Client: The target is the bacterial small ribosomal subunit protein uS8.

Target sequence: MANHDPISDMLTRIRNASEKRHESTKVPASRMSRSIAKVLQQEGFIAEISEQGEGVRTELVLGLKYSGKHRQPTIRSMQRVSKPGLRIYKNTRGLPKVLGGLGVAIISTSKGVMSDRDARKQGVGGEVLCYVY

Starting binder sequence: GLSKEQRQMRYEIEILIKMGADYFRRQGFPEFAERFAKEAFEALDAGKFNDNSEDFNKLQDKALKELRELKKKQ

Structure prediction before any mutation:
Amino acid sequence: MANHDPISDMLTRIRNASEKRHESTKVPASRMSRSIAKVLQQEGFIAEISEQGEGVRTELVLGLKYSGKHRQPTIRSMQRVSKPGLRIYKNTRGLPKVLGGLGVAIISTSKGVMSDRDARKQGVGGEVLCYVY
Amino acid sequence: GLSKEQRQMRYEIEILIKMGADYFRRQGFPEFAERFAKEAFEALDAGKFNDNSEDFNKLQDKALKELRELKKKQ
């Protein structure tokens, strides 16, 4: 029985840690969390990704990024889109743009989890997991 | 049914409108953010984003261009 939305939980942990200006945050490691973190890193929203712990207790440690003299978080907003009970699928032509491309949509496709830009380049669609800017 | 598909599209676009408004507020233009959100929700209610995100992308691109012009006047 699925209890919660682990993706939403991950996004909430990242958001809370960023708002508090923490150096890093930890999320449970899973195939999906690793894939989302990789896209965030590739798009420049987080720094390093490392893992700690063993077995089912393995956690991802995500380095958070800040800029400017006020140390503004590089991740300004993250919104869960597809969720249990309301899955959102888009073909390539229907893929959204976040702030005209200033942000990203993270898409779960048959070829892996990737940004909306990479999905367009590969000509694939998929499930829209979240928006980030 | 059809109502379900329209509710899905509305849900998706509402998220993008709110993120856009949040972005404009963070850029220091809260009145512009409110105007953007109002215009975008009115267009959504009028059915102007019926089938895809392309129509919303155009409205968002226009708003981003307008923001650039507002910044030049500062």

Consultant: All structures here, and the outcomes judged from their interfaces, are computed rather than measured.

Client: The first trial changes binder Leu16, which rests against target Val98 and Tyr131, to Trp. What happens?

Consultant: Predicted affinity is much lower, so the starting design remains the parent. Trp16 only grazes target Lys97 and Tyr131, and binder Tyr11 loses its packing on target Val81. The large indole probably cannot settle where leucine fits.

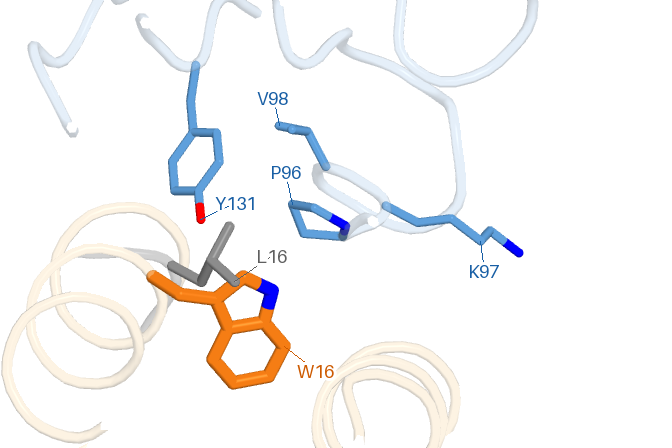
Leu16 to Trp, with the old side chain gray, the new one orange, and target Pro96, Lys97, Val98 and Tyr131 blue. Here and below, any dashes link polar atoms that lie close in one sampled model; a bond that most other predictions lack is treated as absent in the text.

Client: What about Leu16 to Pro, at that same contact?

Consultant: Computed binding goes down. Pro16 keeps target Tyr131 but loses Val98. Proline is shorter and tends to distort helices, so both substitutions suggest that leucine's shape suits this spot in the binder's first helix.

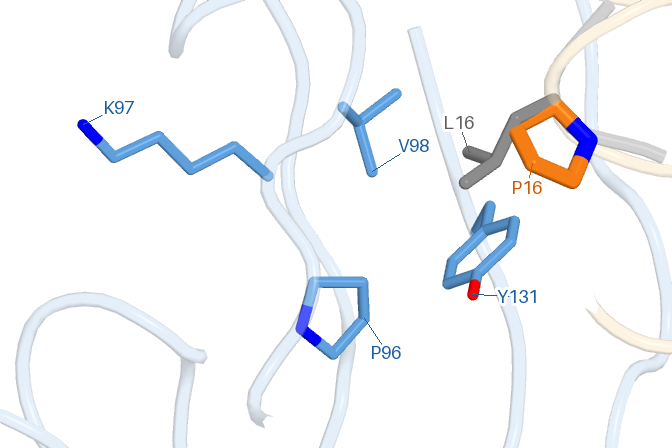
Leu16 to Pro beside target Pro96, Lys97, Val98 and Tyr131.

Client: In the binder's third helix, Ser53 hydrogen-bonds to the backbone of target Gly94. How does Ser53 to Pro fare?

Consultant: The modelled interface improves, and this becomes the parent. The hydrogen bond disappears and Pro53 makes no consistent target contact, so the contacts do not explain the gain. Proline may help by stiffening the local backbone.

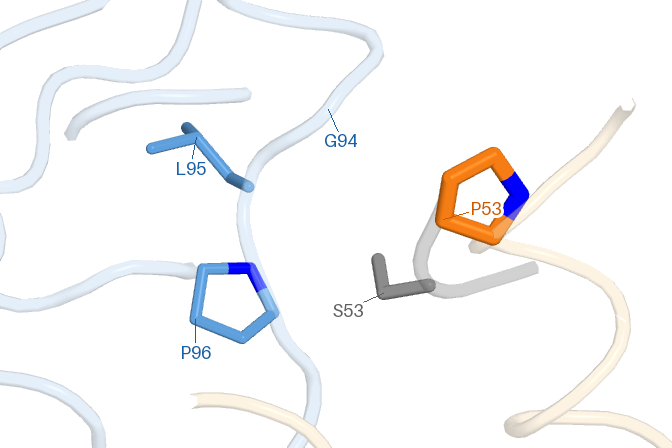
Ser53 to Pro beside target Gly94, Leu95 and Pro96.

Client: Next come Gln8 to Asp, Glu12 to Asp and Leu16 to Phe. Gln8 and Glu12 lie against target Ile88, Glu12 forms a salt bridge with target Lys90, and Leu16 meets target Val98 and Tyr131.

Consultant: Predicted binding is sharply reduced, and the binder cannot be placed reliably. Shortening two side chains while enlarging another may spoil the fit, but no single mutation can be blamed.

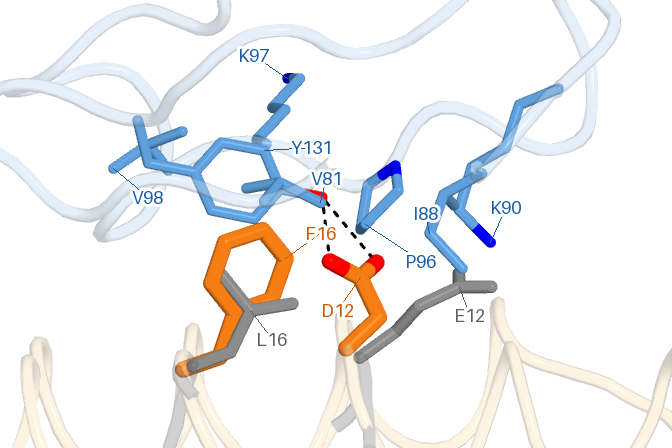
Glu12 to Asp and Leu16 to Phe near target Ile88, Lys90, Val98 and Tyr131.

Client: And Leu67 to Tyr, at a third-helix position with no consistent target contact?

Consultant: Predicted binding is essentially unchanged, and the parent keeps leucine. Tyr67 does not engage the target either, which probably explains the indifference.

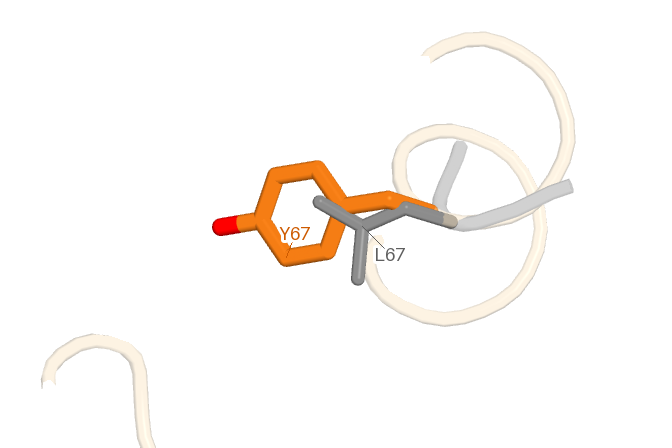
Leu67 to Tyr, with no target residue near enough to show.

Client: This trial combines Tyr11 to Phe, Gly20 to Asp and Asn57 to Gln. Tyr11 touches target Val81, Lys83, Leu86 and Ile88 and hydrogen-bonds to the Val81 backbone. Gly20 grazes target Leu99, and Asn57 meets target Lys97.

Consultant: The variant is predicted to bind more weakly. Phe11, lacking the hydroxyl, loses the hydrogen bond and target Lys83. Asp20 sits against target Leu99 and Gln57 keeps Lys97, but binder Gln60 loses its hydrogen bonds to both backbones. Those losses, or a charge beside leucine, could be responsible.

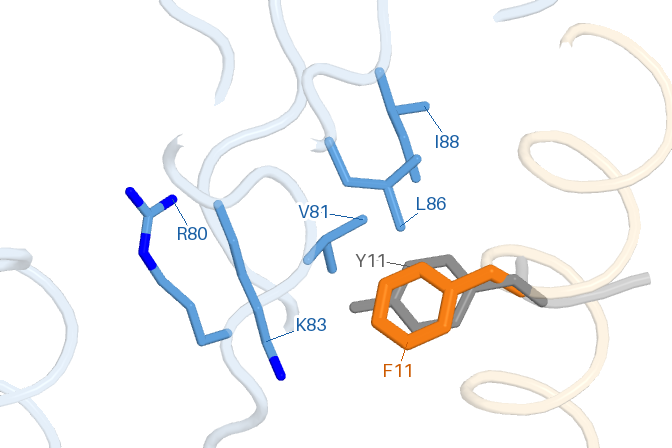
Tyr11 to Phe among target Val81, Lys83, Leu86 and Ile88.

Client: What of Tyr23 to Met? The tyrosine lies against target Leu99, Leu102 and Tyr133, with a backbone hydrogen bond to Tyr133.

Consultant: The modelled interface deteriorates. Met23 retains only the packing on target Tyr133, while binder Asn57 and Leu64 lose target Lys97 and Leu99, respectively. A broad ring probably spans this hydrophobic patch better than a flexible chain.

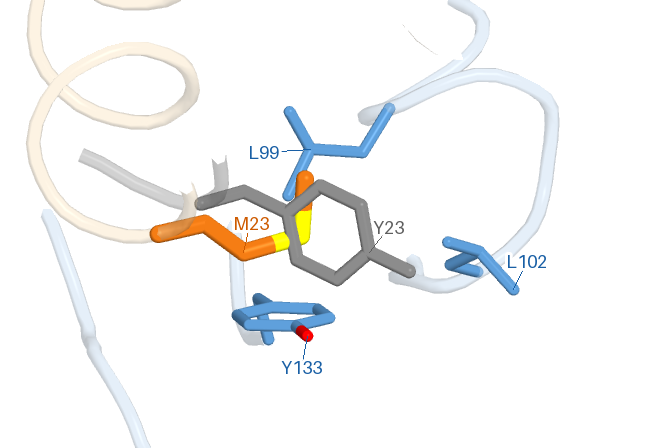
Tyr23 to Met facing target Leu99, Leu102 and Tyr133.

Client: Now take Asp22 to Glu, Gln60 to His and Leu64 to Met. Asp22 hydrogen-bonds to target Tyr133, and Gln60 to the backbones of target Lys97 and Leu99. Gln60 and Leu64 both rest on that leucine.

Consultant: Computed binding goes down steeply. His60 still touches target Leu99 but makes neither hydrogen bond, and Met64 only brushes target Leu102. Glu22 bonds to target Ser77 instead, and binder Arg26 to the target Arg76 backbone. The looser hold on the loop around Leu99 plausibly outweighs these additions.

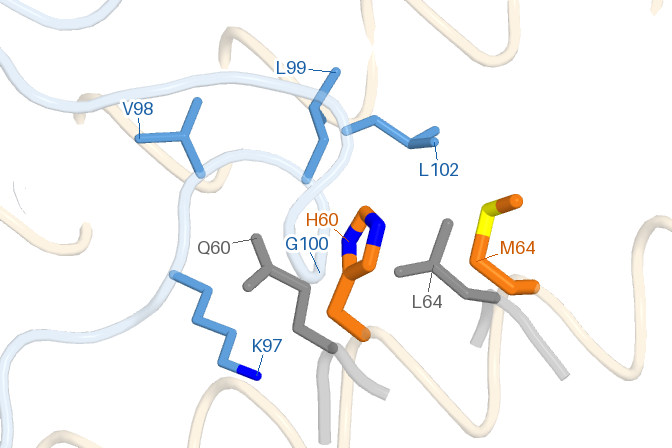
Gln60 to His and Leu64 to Met along target Lys97, Leu99 and Leu102.

Client: Suppose Asp22 to Glu and Leu64 to Met come with Tyr11 to Phe instead, at the residue bonded to target Val81?

Consultant: Predicted affinity is lower than the parent's. Phe11 again loses that bond and target Lys83. Glu22 hardly reaches target Tyr133, while Met64 meets target Leu99 and Leu102. Binder Glu54 and Asn57 gain contacts with target Arg93 and Leu95, but binder Arg26 nears the like-charged target Arg76. The milder loss hints that keeping Gln60 matters, without isolating it.

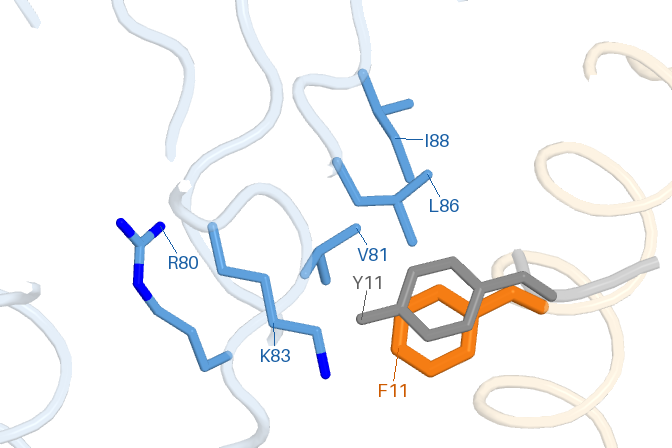
Tyr11 to Phe near target Arg80, Val81, Lys83, Leu86 and Ile88.

Client: How about Tyr23 to Phe, Arg26 to Ile and Asp61 to Glu? Tyr23 covers target Leu99, Leu102 and Tyr133, Arg26 skims target Arg76 and Tyr133, and Asp61 skims target Gly100.

Consultant: Predicted binding is reduced. Phe23 and Ile26 preserve their predecessors' contacts, and Glu61 brushes target Lys97. Binder Met19 gains a backbone hydrogen bond to target Tyr133, but binder Asp22 and Gln60 lose their bonds to target Tyr133 and Lys97, respectively. The cost may therefore be indirect.

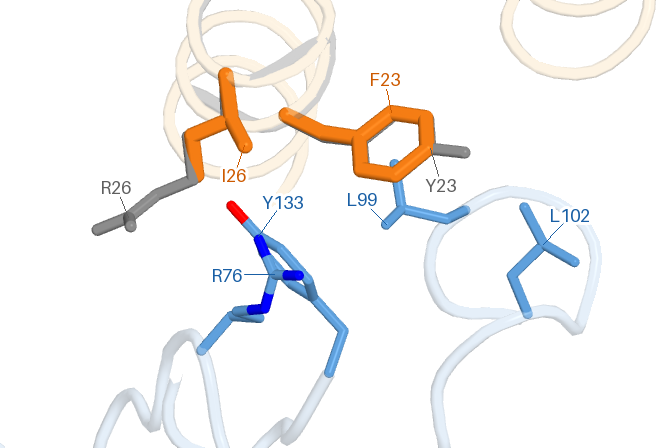
Tyr23 to Phe and Arg26 to Ile beside target Arg76, Leu99, Leu102 and Tyr133.

Client: Another trial has Gln8 to Gly, Tyr11 to Phe and Glu12 to Arg. All three original residues touch target Ile88, and Glu12 pairs with target Lys90.

Consultant: Predicted affinity is far lower, and no dependable binding arrangement emerges. Arginine could repel target Lys90, and glycine could loosen the helix, though their effects cannot be separated.

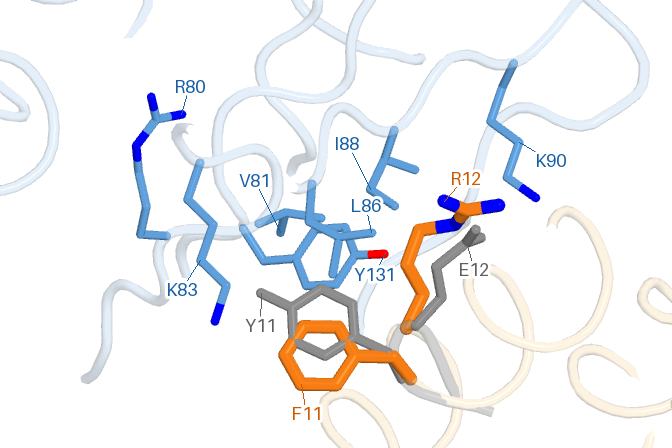
Tyr11 to Phe and Glu12 to Arg, overlaid on the parent's pose, near target Val81, Ile88 and Lys90.

Client: What follows from Gly20 to Leu, Asp22 to Glu and Tyr23 to Phe? Gly20 scarcely meets target Leu99, Asp22 bonds to target Tyr133, and Tyr23 covers both of those and target Leu102.

Consultant: This design is predicted to bind more tightly, and all three mutations enter the parent. Leu20 rests on target Leu99, Phe23 keeps the ring's packing without the backbone hydrogen bond, and Glu22 only skims target Tyr133. Binder Gln8, Met9 and Glu12 gain contacts with target Arg87, Gly94 and Lys90, while binder Tyr11, Met19 and Leu64 lose target Lys83, Ser77 and Leu99. Hydrophobic cover from Leu20 is a plausible reason, but no variant tests it alone.

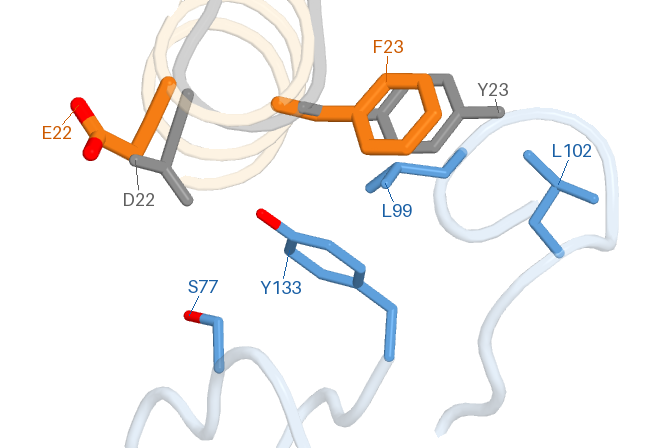
Tyr23 to Phe and Asp22 to Glu near target Ser77, Leu99, Leu102 and Tyr133.

Client: Next are Gln8 to Ile, Leu16 to Ile and Glu22 to Arg. Gln8 now touches target Ile88 and bonds to the Arg87 backbone, Leu16 meets target Pro96, Val98 and Tyr131, and Glu22 skims target Tyr133.

Consultant: Computed binding goes down. Ile8 keeps its packing but lacks the hydrogen bond, Ile16 loses target Val98, and Arg22 finds no stable partner, although binder Met19 gains target Leu99. As with Trp and Pro at position 16, losing Val98 may contribute.

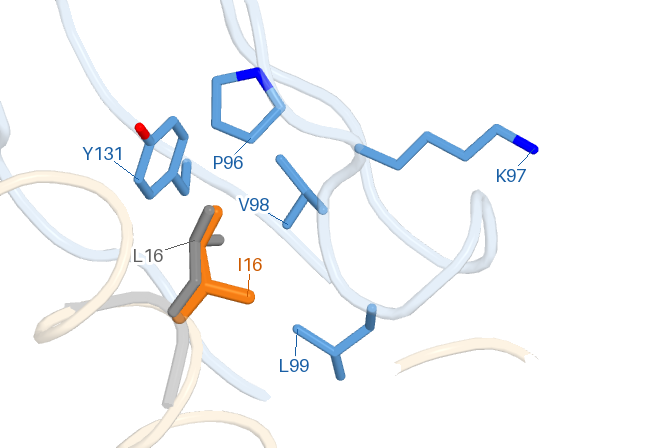
Leu16 to Ile beside target Pro96, Val98, Leu99 and Tyr131.

Client: Binder Met19 lies across target Gln79, Tyr131 and Tyr133. What does Met19 to Trp do?

Consultant: The modelled interface deteriorates severely, leaving the binder's placement uncertain. Flexible methionine probably adapts to these target strands in a way that a rigid, bulky indole cannot.

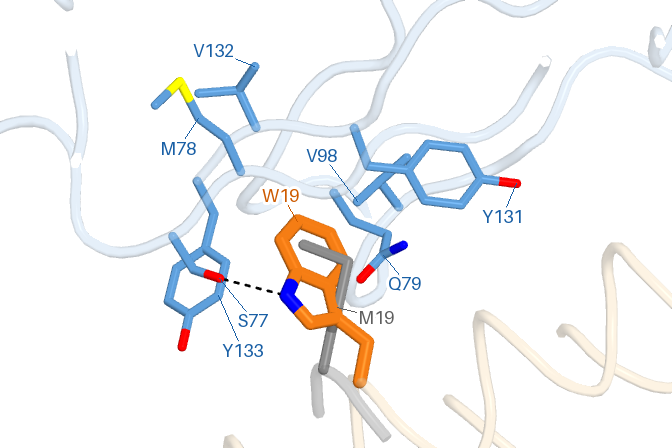
Met19 to Trp near target Ser77, Gln79, Tyr131 and Tyr133.

Client: Consider Glu12 to Met, Glu34 to Asp and Lys62 to Glu. Glu12 touches target Ile88, Lys90 and Tyr131, with a salt bridge to Lys90 and a hydrogen bond to Tyr131. The other two lack consistent target contacts.

Consultant: Predicted affinity is higher, making this the parent. Met12 gives up the salt bridge but nestles among target Ile88, Lys90, Pro96 and Val128, with a backbone hydrogen bond to Tyr131. Binder Glu5 gains a backbone hydrogen bond to target Lys90. Asp34 and Glu62 remain unengaged, so broader nonpolar packing seems the likeliest explanation, though Met12 is not tested alone.

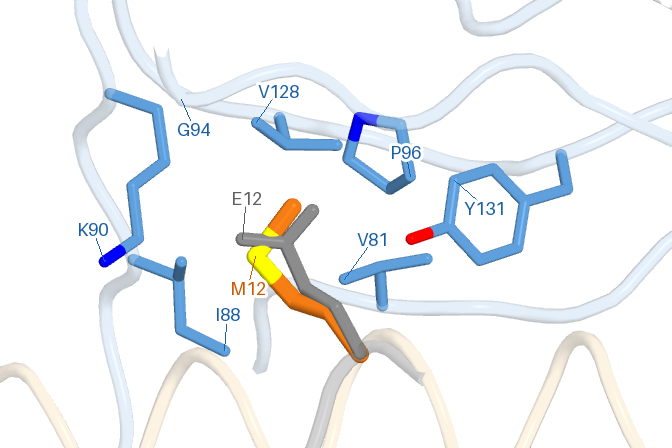
Glu12 to Met among target Ile88, Lys90, Pro96, Val128 and Tyr131.

Client: And Lys65 to Ala, where the third-helix lysine has no regular target partner?

Consultant: Computed binding stays about level, and the parent keeps lysine. Ala65 also lacks a partner, so the interface probably depends little on this side chain.

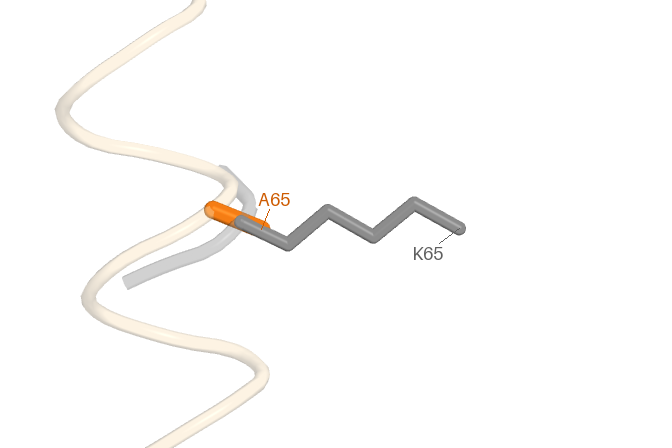
Lys65 to Ala, with no target residue close enough to appear.

Client: What about Leu20 to Phe, Pro53 to Asp and Phe56 to Tyr? Leu20 meets target Leu99, Pro53 now lies along target Arg93 through Pro96, and Phe56 brushes target Pro96 and Lys97.

Consultant: The variant is predicted to bind more weakly. Phe20 keeps target Leu99, Asp53 holds only target Leu95 and Pro96, and Tyr56 grazes Pro96. Binder Met9 gains target Pro96, but binder Met12 loses target Val128 and the bond to Tyr131. A poorer fit along the loop may be the cause.

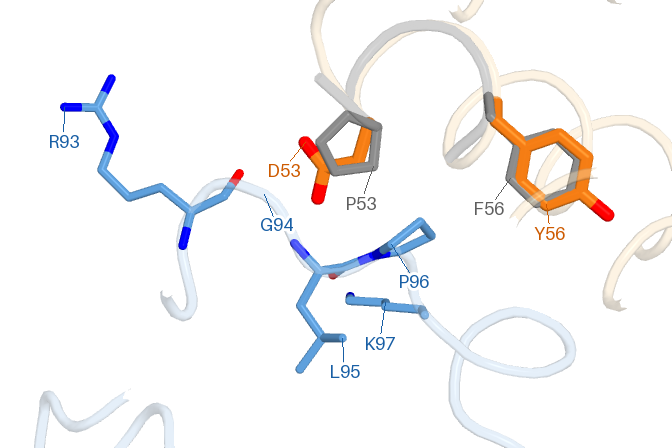
Pro53 to Asp and Phe56 to Tyr beside target Arg93 through Lys97.

Client: Which design comes out best overall?

Consultant: The one carrying Glu12 to Met, Gly20 to Leu, Asp22 to Glu, Tyr23 to Phe, Glu34 to Asp, Ser53 to Pro and Lys62 to Glu. Its interface is confidently modelled, and predicted binding is greatly improved over the start.

Its sequence: GLSKEQRQMRYMIEILIKMLAEFFRRQGFPEFADRFAKEAFEALDAGKFNDNPEDFNKLQDEALKELRELKKKQ

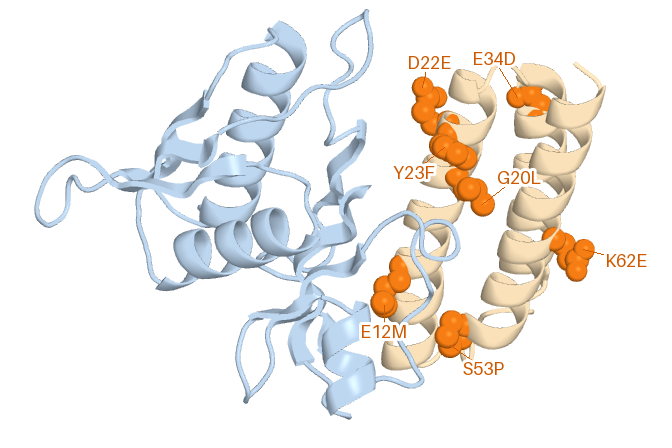
The whole final complex, with the target pale blue, the binder pale orange and side chains that differ from the start as orange spheres.

Client: So what does this target want from a binder?

Consultant: The predictions favor a largely hydrophobic helix face laid across the target's strands and neighboring loops. Binder Tyr11, Met12 and Ile15 cover the region of target Val81, Ile88 and Tyr131. Position 16 suits leucine, which reaches target Val98, and position 19 suits flexible methionine. Leu20 and an aromatic ring at 23 cover target Leu99, with the ring extending to Leu102 and Tyr133.

Around that core, they favor proline at binder position 53 and amides that hydrogen-bond to the target backbone: Gln8 to Arg87, Asn57 to Lys97, and Gln60 to Lys97 and Leu99. They disfavor tryptophan at 16 or 19, proline at 16 and methionine at 23. Less certainly, since the evidence comes from combined mutations, they argue against arginine or aspartate at 12, phenylalanine at 11, aspartate at 20 and histidine at 60.